User: A tyrosine sits on one of the helices at this site, with a second tyrosine beside it. The target is a MerR family transcriptional regulator from Gammaproteobacteria, possibly a single domain, and the partner is a 94-residue minibinder.

Target: MKVTEFASYMSTTPDTVRYYTRIGLLTPNKSAANGYKVFGKLEITRLKFILSARQLGFSVEDITDILTQADKGHSACPMVRDIVEQRLVATEKQFQEAMRLRERLKKAISDWQDKPNNEPTSKMICHLIEGEDDE

Starting binder: GIGGMSAEAIANIALGLSDMAQDKRLSRRERRRAARSYKRLHREVARRLSERQARGAAGILADTAIQLIRAGIIKDRLFARHLNRILSFIERNQ

In silico complex, binder last:
């Protein structure tokens, strides 16, 4: 499969596939006839792993390390276990940050509750974001 | 749009765009293009949370959006409004 067909088959974009190829996570062969990159069964297996690990919160750097171990024929299981433990800590931190952001957004919406929906002018697009002149 | 896309496809695209937007090995132009594409996807998910595929991707979209805000890559106030819609949906459906 060429890059566009492969991306569609894998439920992602050509840009994502090109990006993972550029950074070395995917290593497709080149067609002798035209030099285009060709993605086969090994690339399907590899991208399936990459996408699954990304959805579980593994970073691109984590995945690079895991694939390096697997490419050498070594078990990646000890490394994966360590990353999952670190990921639980990171996930809790991210959740706390999301909740703090949500609190700020809720406060902004509450502060705007009694304010009118002003139309744009030559000097102001949206007073809710830019603030009112009387302050 | 996200019409016809599975939740898995939406999540994969969001993750790829987030990775590209944050990777300094890419040029500034490439990172900005990824960030713009991410904002469009994020908006579509936030607007269509009544649809199953958007709901299934909501967690990944919230996580990636927060990463991009933390990194200073996206500062758009409309983006923050859409993120609040996604976060509110996640809270109500927990």
């Amino acid at each position: 499969m060429k890059v566009t067909e492969f991306a569609s088959y894998m439920s992602t974009t050509p840009d994502t596939v090109r990006y993972y190829t550029r950074i070395g996570l995917l290593t497709p062969n080149k067609s002798a006839a035209n030099g285009y990159k060709v993605f086969g069964k090994l690339e399907i297996t590899r991208l399936k792993f990459i996408l699954s690990a990304r959805q579980l919160g593994f970073s691109v750097e984590d995945i690079t390390d895991i694939l390096t171990q697997a490419d050498k024929g070594h078990s990646a299981c000890p490394m994966v276990r360590d990353i999952v433990e670190q990921r639980l800590v990171a996930t809790e931190k991210q959740f706390q940050e999301a909740m703090r952001l949500r609190e700020r957004l809720k406060k902004a919406i509450s502060d705007w509750q009694d304010k009118p929906n002003n139309e744009p002018t030559s000097k102001m697009i949206c007073h809710l974001i830019e603030g009112e002149d009387d302050e | 749009g996200i019409g016809g896309m599975s939740a898995e496809a939406i999540a994969n695209i969001a993750l790829g765009l987030s990775d590209m937007a944050q990777d300094k090995r890419l040029s500034r132009r490439e990172r900005r293009r990824a960030a713009r594409s991410y904002k469009r996807l994020h908006r579509e998910v936030a607007r269509r949370l009544s649809e199953r595929q958007a709901r299934g991707a909501a967690g990944i979209l919230a996580d990636t959006a927060i990463q991009l805000i933390r990194a200073g890559i996206i500062k758009d106030r409309l983006f923050a409004r859409h993120l609040n819609r996604i976060l509110s949906f996640i809270e109500r459906n927990q």

Expert: That tyrosine is target Y19, which meets the binder's first helix and the following loop. Every structure and binding effect here is a computed prediction, not a measurement.

User: Binder R70 forms a salt bridge with target E97, and binder L83 grazes target L101. Is the target predicted to be bound less tightly after R70G/L83V?

Expert: Yes, less tightly. Neither new residue holds a contact. The lost bridge or glycine's poor helix propensity could matter, but the swaps aren't separated.

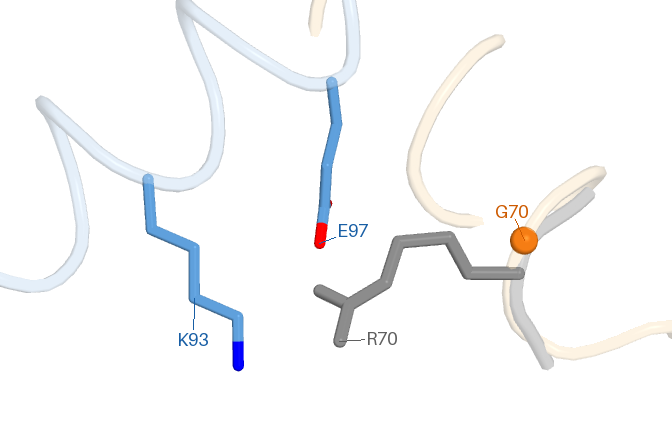
R70G near target K93 and E97, with the old side chain gray, the new orange and target residues blue. Each close-up shows one of several predicted models, with close polar atoms joined by dashes; only those that persist from model to model count as bonds in the text.

User: Binder L87 rests against target R102. Does L87M undermine predicted binding?

Expert: No, it keeps pace. Methionine loses that contact, suggesting it contributes little. The starting design stays.

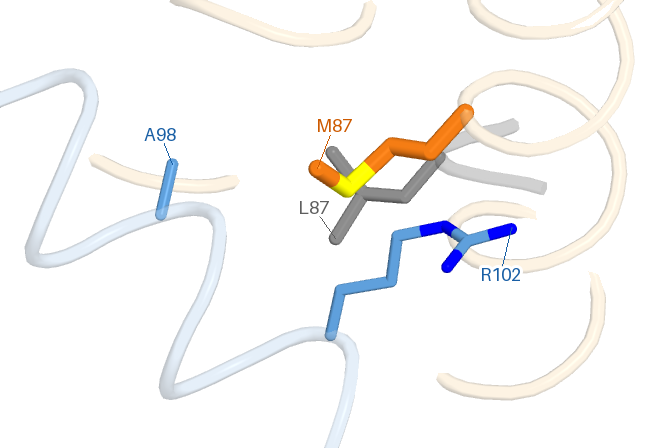
L87M near target A98 and R102.

User: Binder N12 hydrogen-bonds to the target's S11 backbone and Q55, and touches L51. Binder D23 hydrogen-bonds to target Y19. Is N12F/D23V neutral?

Expert: No, it's predicted to be very detrimental, with no reliable binding arrangement. Neither new side chain can hydrogen-bond, though either swap could be responsible.

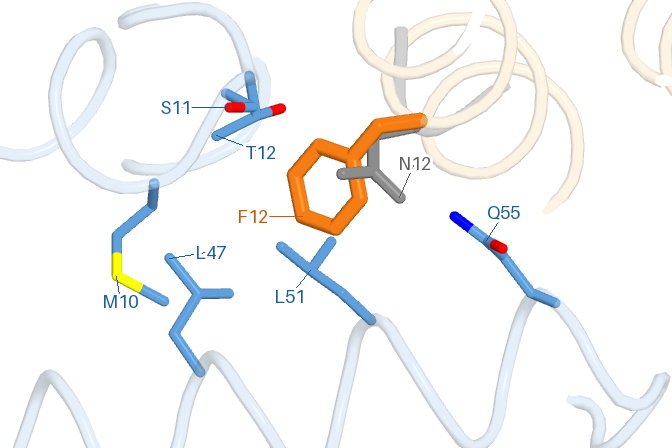
N12F, laid onto the earlier pose, near target S11, L51 and Q55.

User: Does N12L alone, replacing that link between target S11 and Q55, loosen the predicted grip?

Expert: Yes, greatly, and the binder's placement is again uncertain. Leucine is close to asparagine in size, so the amide's hydrogen bonds are probably what counts.

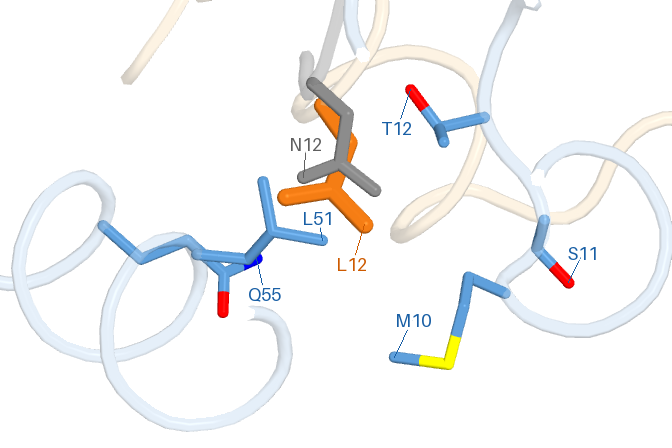
N12L near target S11, L51 and Q55.

User: Binder R77, in helix 4, has no lasting target contact. Does R77M set the design back?

Expert: No, predicted binding holds level. Methionine reaches target W112, apparently to little benefit, and isn't kept.

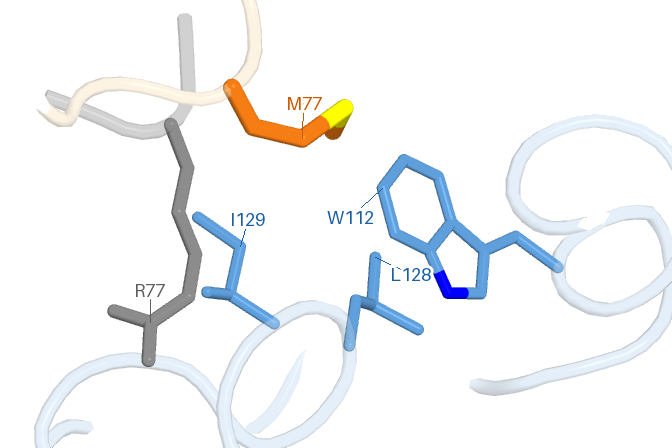
R77M near target W112, L128 and I129.

User: Binder A9, in helix 1, touches target S11. Is A9L a neutral change?

Expert: No, it's predicted to be beneficial. Leucine covers both S11 and T12, probably burying more of that target loop, and binder E91 picks up target M99. This becomes the best design so far.

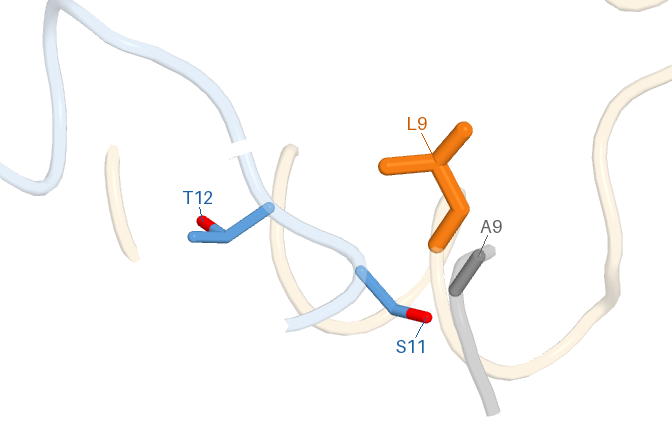
A9L beside target S11 and T12.

User: With binder L9 lying across target S11 and T12, is the hold weaker after L9G?

Expert: Yes, it's modelled as weaker. Glycine scarcely reaches S11, and binder E91 loses its partners, despite a few new helix 1 contacts. Side-chain bulk seems useful here, and glycine may also loosen the helix.

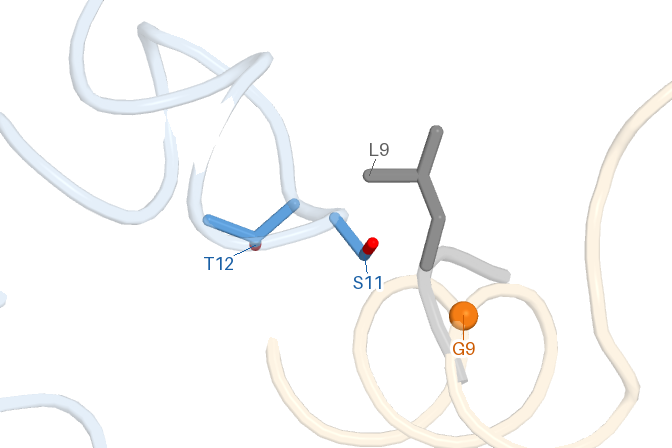
L9G beside target S11 and T12.

User: Binder D63, in helix 3, makes no consistent target contact. Does D63N undermine the best design so far?

Expert: No, it's expected to match it. Asparagine finds no partner either, so this charge looks unimportant for binding. The swap isn't retained.

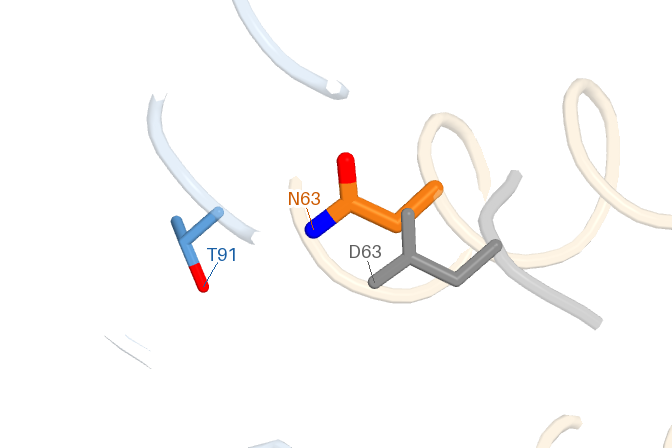
D63N near target T91.

User: Binder L9 covers target S11 and T12, while binder M20 lies against target D15 and Y19. Is L9S/M20Q neutral?

Expert: No, the predicted loss is large. Serine hydrogen-bonds to the target's S11 backbone and glutamine to T16, but binder N12 loses its bond to S11. Polar contacts may be poor substitutes for nonpolar packing here, though the blame can't be divided.

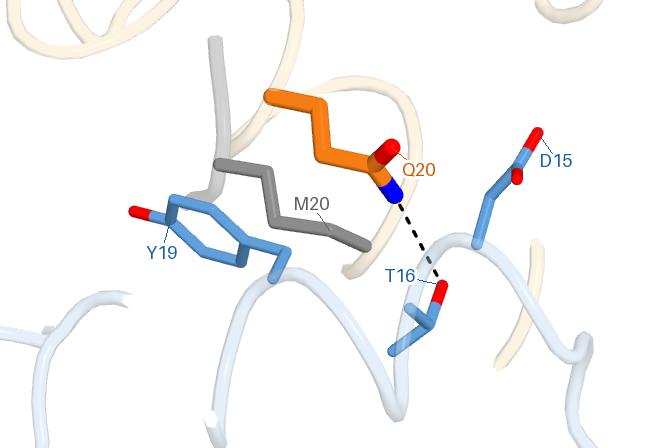
M20Q near target D15, T16 and Y19.

User: Binder L87 still leans on target R102. Is binding less tight after L87T?

Expert: No, about equally tight in the prediction. The binder shifts and threonine makes no steady contact, again suggesting that this one is dispensable. The A9L design remains the reference.

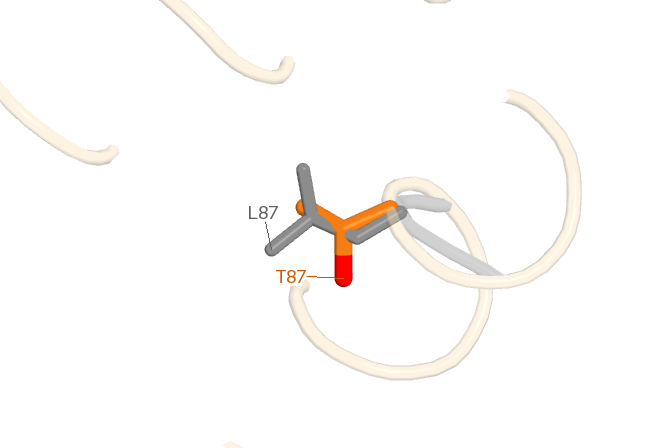
L87T, with the old binder laid onto the new pose and no target residue close enough to draw.

User: Binder L15, in helix 1, nestles against target R54 and Q55. Does L15A erode what the design does well?

Expert: Yes, severely in the prediction, which no longer places the binder dependably. Alanine is probably too short to cover the hydrocarbon stems of those side chains.

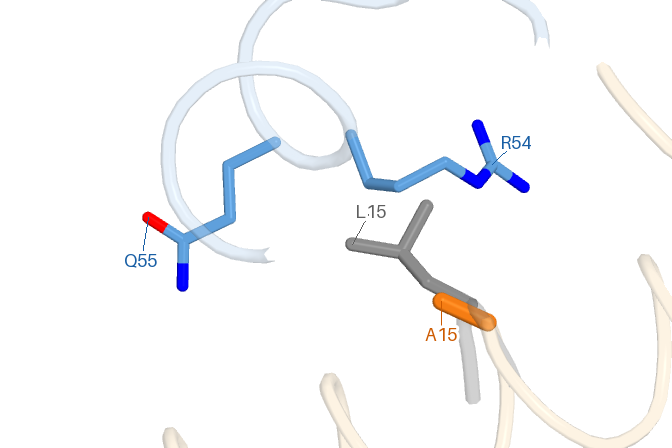
L15A beside target R54 and Q55.

User: Binder D19 touches target Y19 and V60 and forms a salt bridge with R54. Is D19E neutral?

Expert: No, it's computed to be strongly detrimental. Glutamate keeps the bridge and also hydrogen-bonds to target Y20, so the contacts don't explain it. Its extra length may fit poorly.

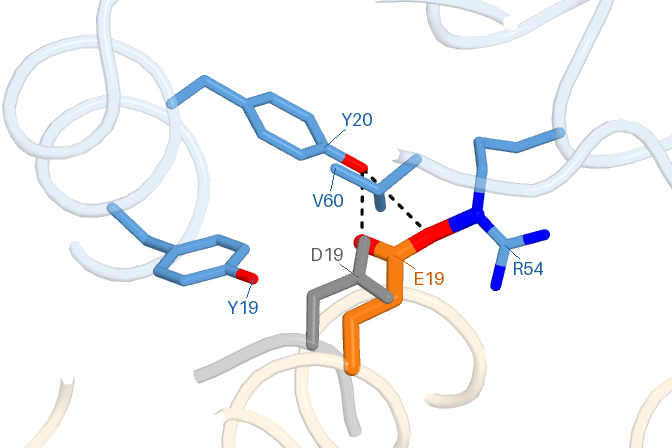
D19E among target Y19, Y20, R54 and V60.

User: The binder's terminal Q94 touches target F95. Does Q94I weaken the hold?

Expert: Yes, predicted binding is weaker. Isoleucine doesn't stay on F95, the binder moves, and its E91 leaves target M99. Simply offering a greasy side chain to that ring appears insufficient.

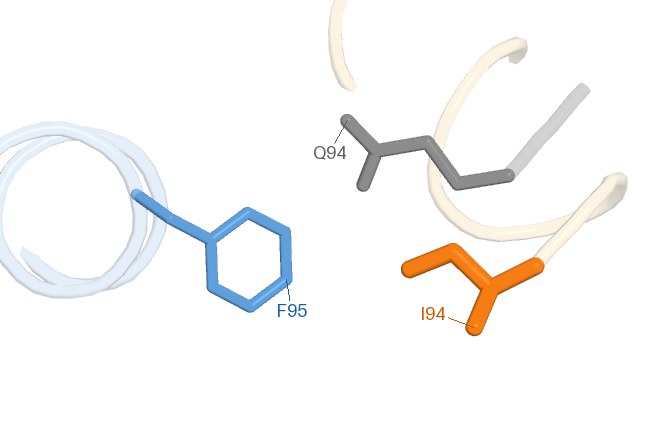
Q94I near target F95.

User: Binder R70 now has no stable contact. Binder E91 touches target M99 and pairs with R102, close to E103. Does R70L/E91K undermine binding?

Expert: Yes, heavily, by prediction. Leucine only brushes target E97, and lysine puts a positive charge beside R102. Repulsion is plausible, but neither swap is tested alone.

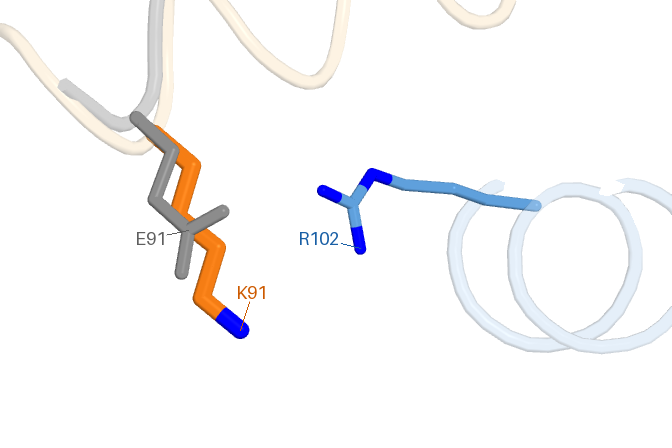
E91K near target R102, with the old binder laid onto the new pose.

User: Binder E8 touches target S11, and binder E30, in helix 2, forms a salt bridge with target R22. Is E8Q/E30Q neutral?

Expert: No, it's predicted to be detrimental. The binder shifts, its Q8 skims target Q55, and its Q30 keeps a hydrogen bond to R22. Losing the charge pairing may hurt, although either swap could contribute.

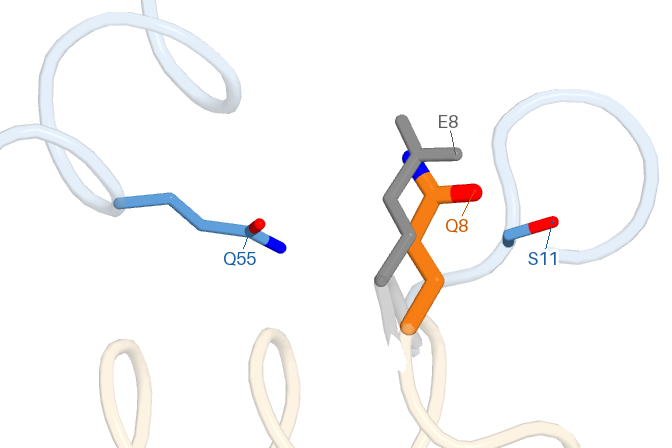
E8Q near target S11 and Q55.

User: Back at binder D19, which pairs with target R54 beside Y19 and V60, is binding looser after D19N?

Expert: Yes, it's predicted to be far looser, with no trustworthy pose. Asparagine keeps the size without the charge, whereas glutamate keeps the charge with added length. The position seems to need both of aspartate's properties.

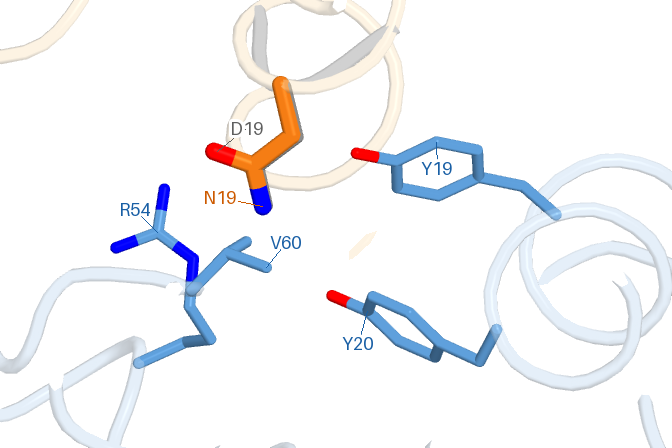
D19N, laid onto the earlier pose, among target Y19, Y20, R54 and V60.

User: Binder R25, in the loop, touches target I23 and hydrogen-bonds through its backbone to R22. Does R25E cost the design anything?

Expert: Yes, modelled binding falls. Glutamate hardly meets R22, and new contacts with target I125 and C126 elsewhere don't compensate. Arginine's long stem may suit I23 better.

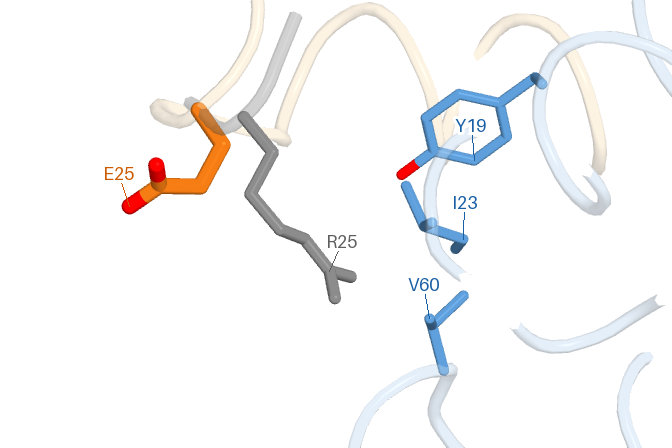
R25E near target Y19, I23 and V60.

User: Is E91Q neutral, given binder E91's contact with target M99 and salt bridge with R102?

Expert: Yes, neutral in the prediction, and it isn't adopted. Glutamine holds neither contact, so both look expendable. Losing that bridge alone probably doesn't account for the R70L/E91K result.

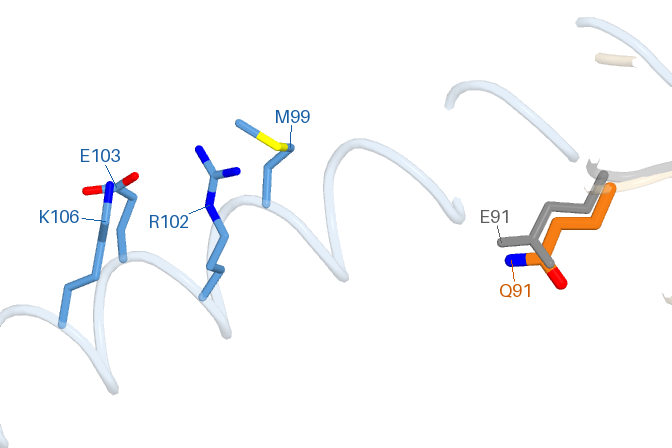
E91Q near target M99, R102, E103 and K106.

User: Binder I13, in helix 1, touches target T13, and binder L87 touches target R102. Is the target bound less tightly after I13T/L87T?

Expert: No, it's predicted to be bound more tightly, and both swaps are kept. The new threonine at 13 still touches target T13, while the binder shifts and its residues 87 and 91 lose their contacts. L87T alone is neutral, which points to I13T or the combination. A smaller, more polar residue may suit the target's threonine-rich loop, but the contacts don't show why.

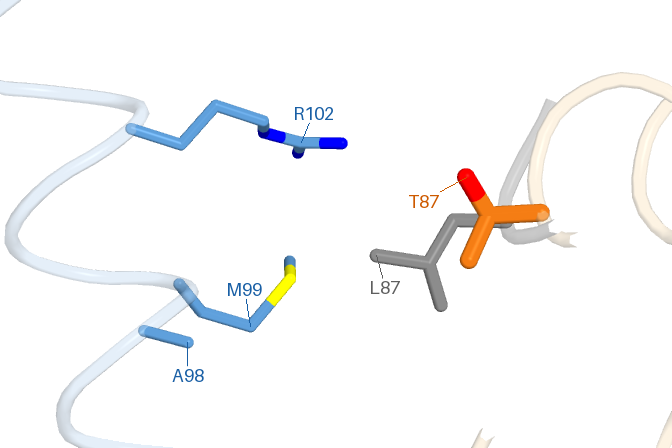
L87T near target A98, M99 and R102.

User: Which design comes out best overall?

Expert: The one carrying A9L/I13T/L87T. It is predicted to bind far better than the start, with a confidently modelled interface.

Final binder: GIGGMSAELIANTALGLSDMAQDKRLSRRERRRAARSYKRLHREVARRLSERQARGAAGILADTAIQLIRAGIIKDRLFARHLNRITSFIERNQ

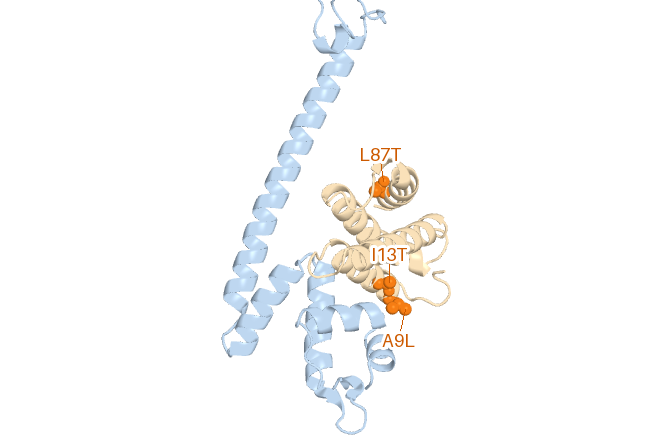
The final complex, with the target pale blue, the binder pale orange and side chains that differ from the start as orange spheres.

User: So what does this target want from a binder?

Expert: The predictions favor an interface carried by binder helix 1. They call for asparagine at 12 to link the target's S11 backbone and Q55, leucine at 15 against R54 and Q55, and aspartate at 19 to pair with R54 beside Y19 and Y20. Leucine at 9 covers target S11 and T12, and threonine at 13 is favored, at least alongside L87T.

Binder R25 is worth keeping against target I23. Binder M20 and D23 on target Y19, and binder E30 opposite target R22, also persist, though they are only changed in paired swaps. Binder positions 63, 77, 87 and 91 tolerate the single swaps tried.

The predictions argue against nonpolar residues at 12, trimming 9 or 15, lengthening or neutralizing 19, reversing the charge at 25, and isoleucine at 94.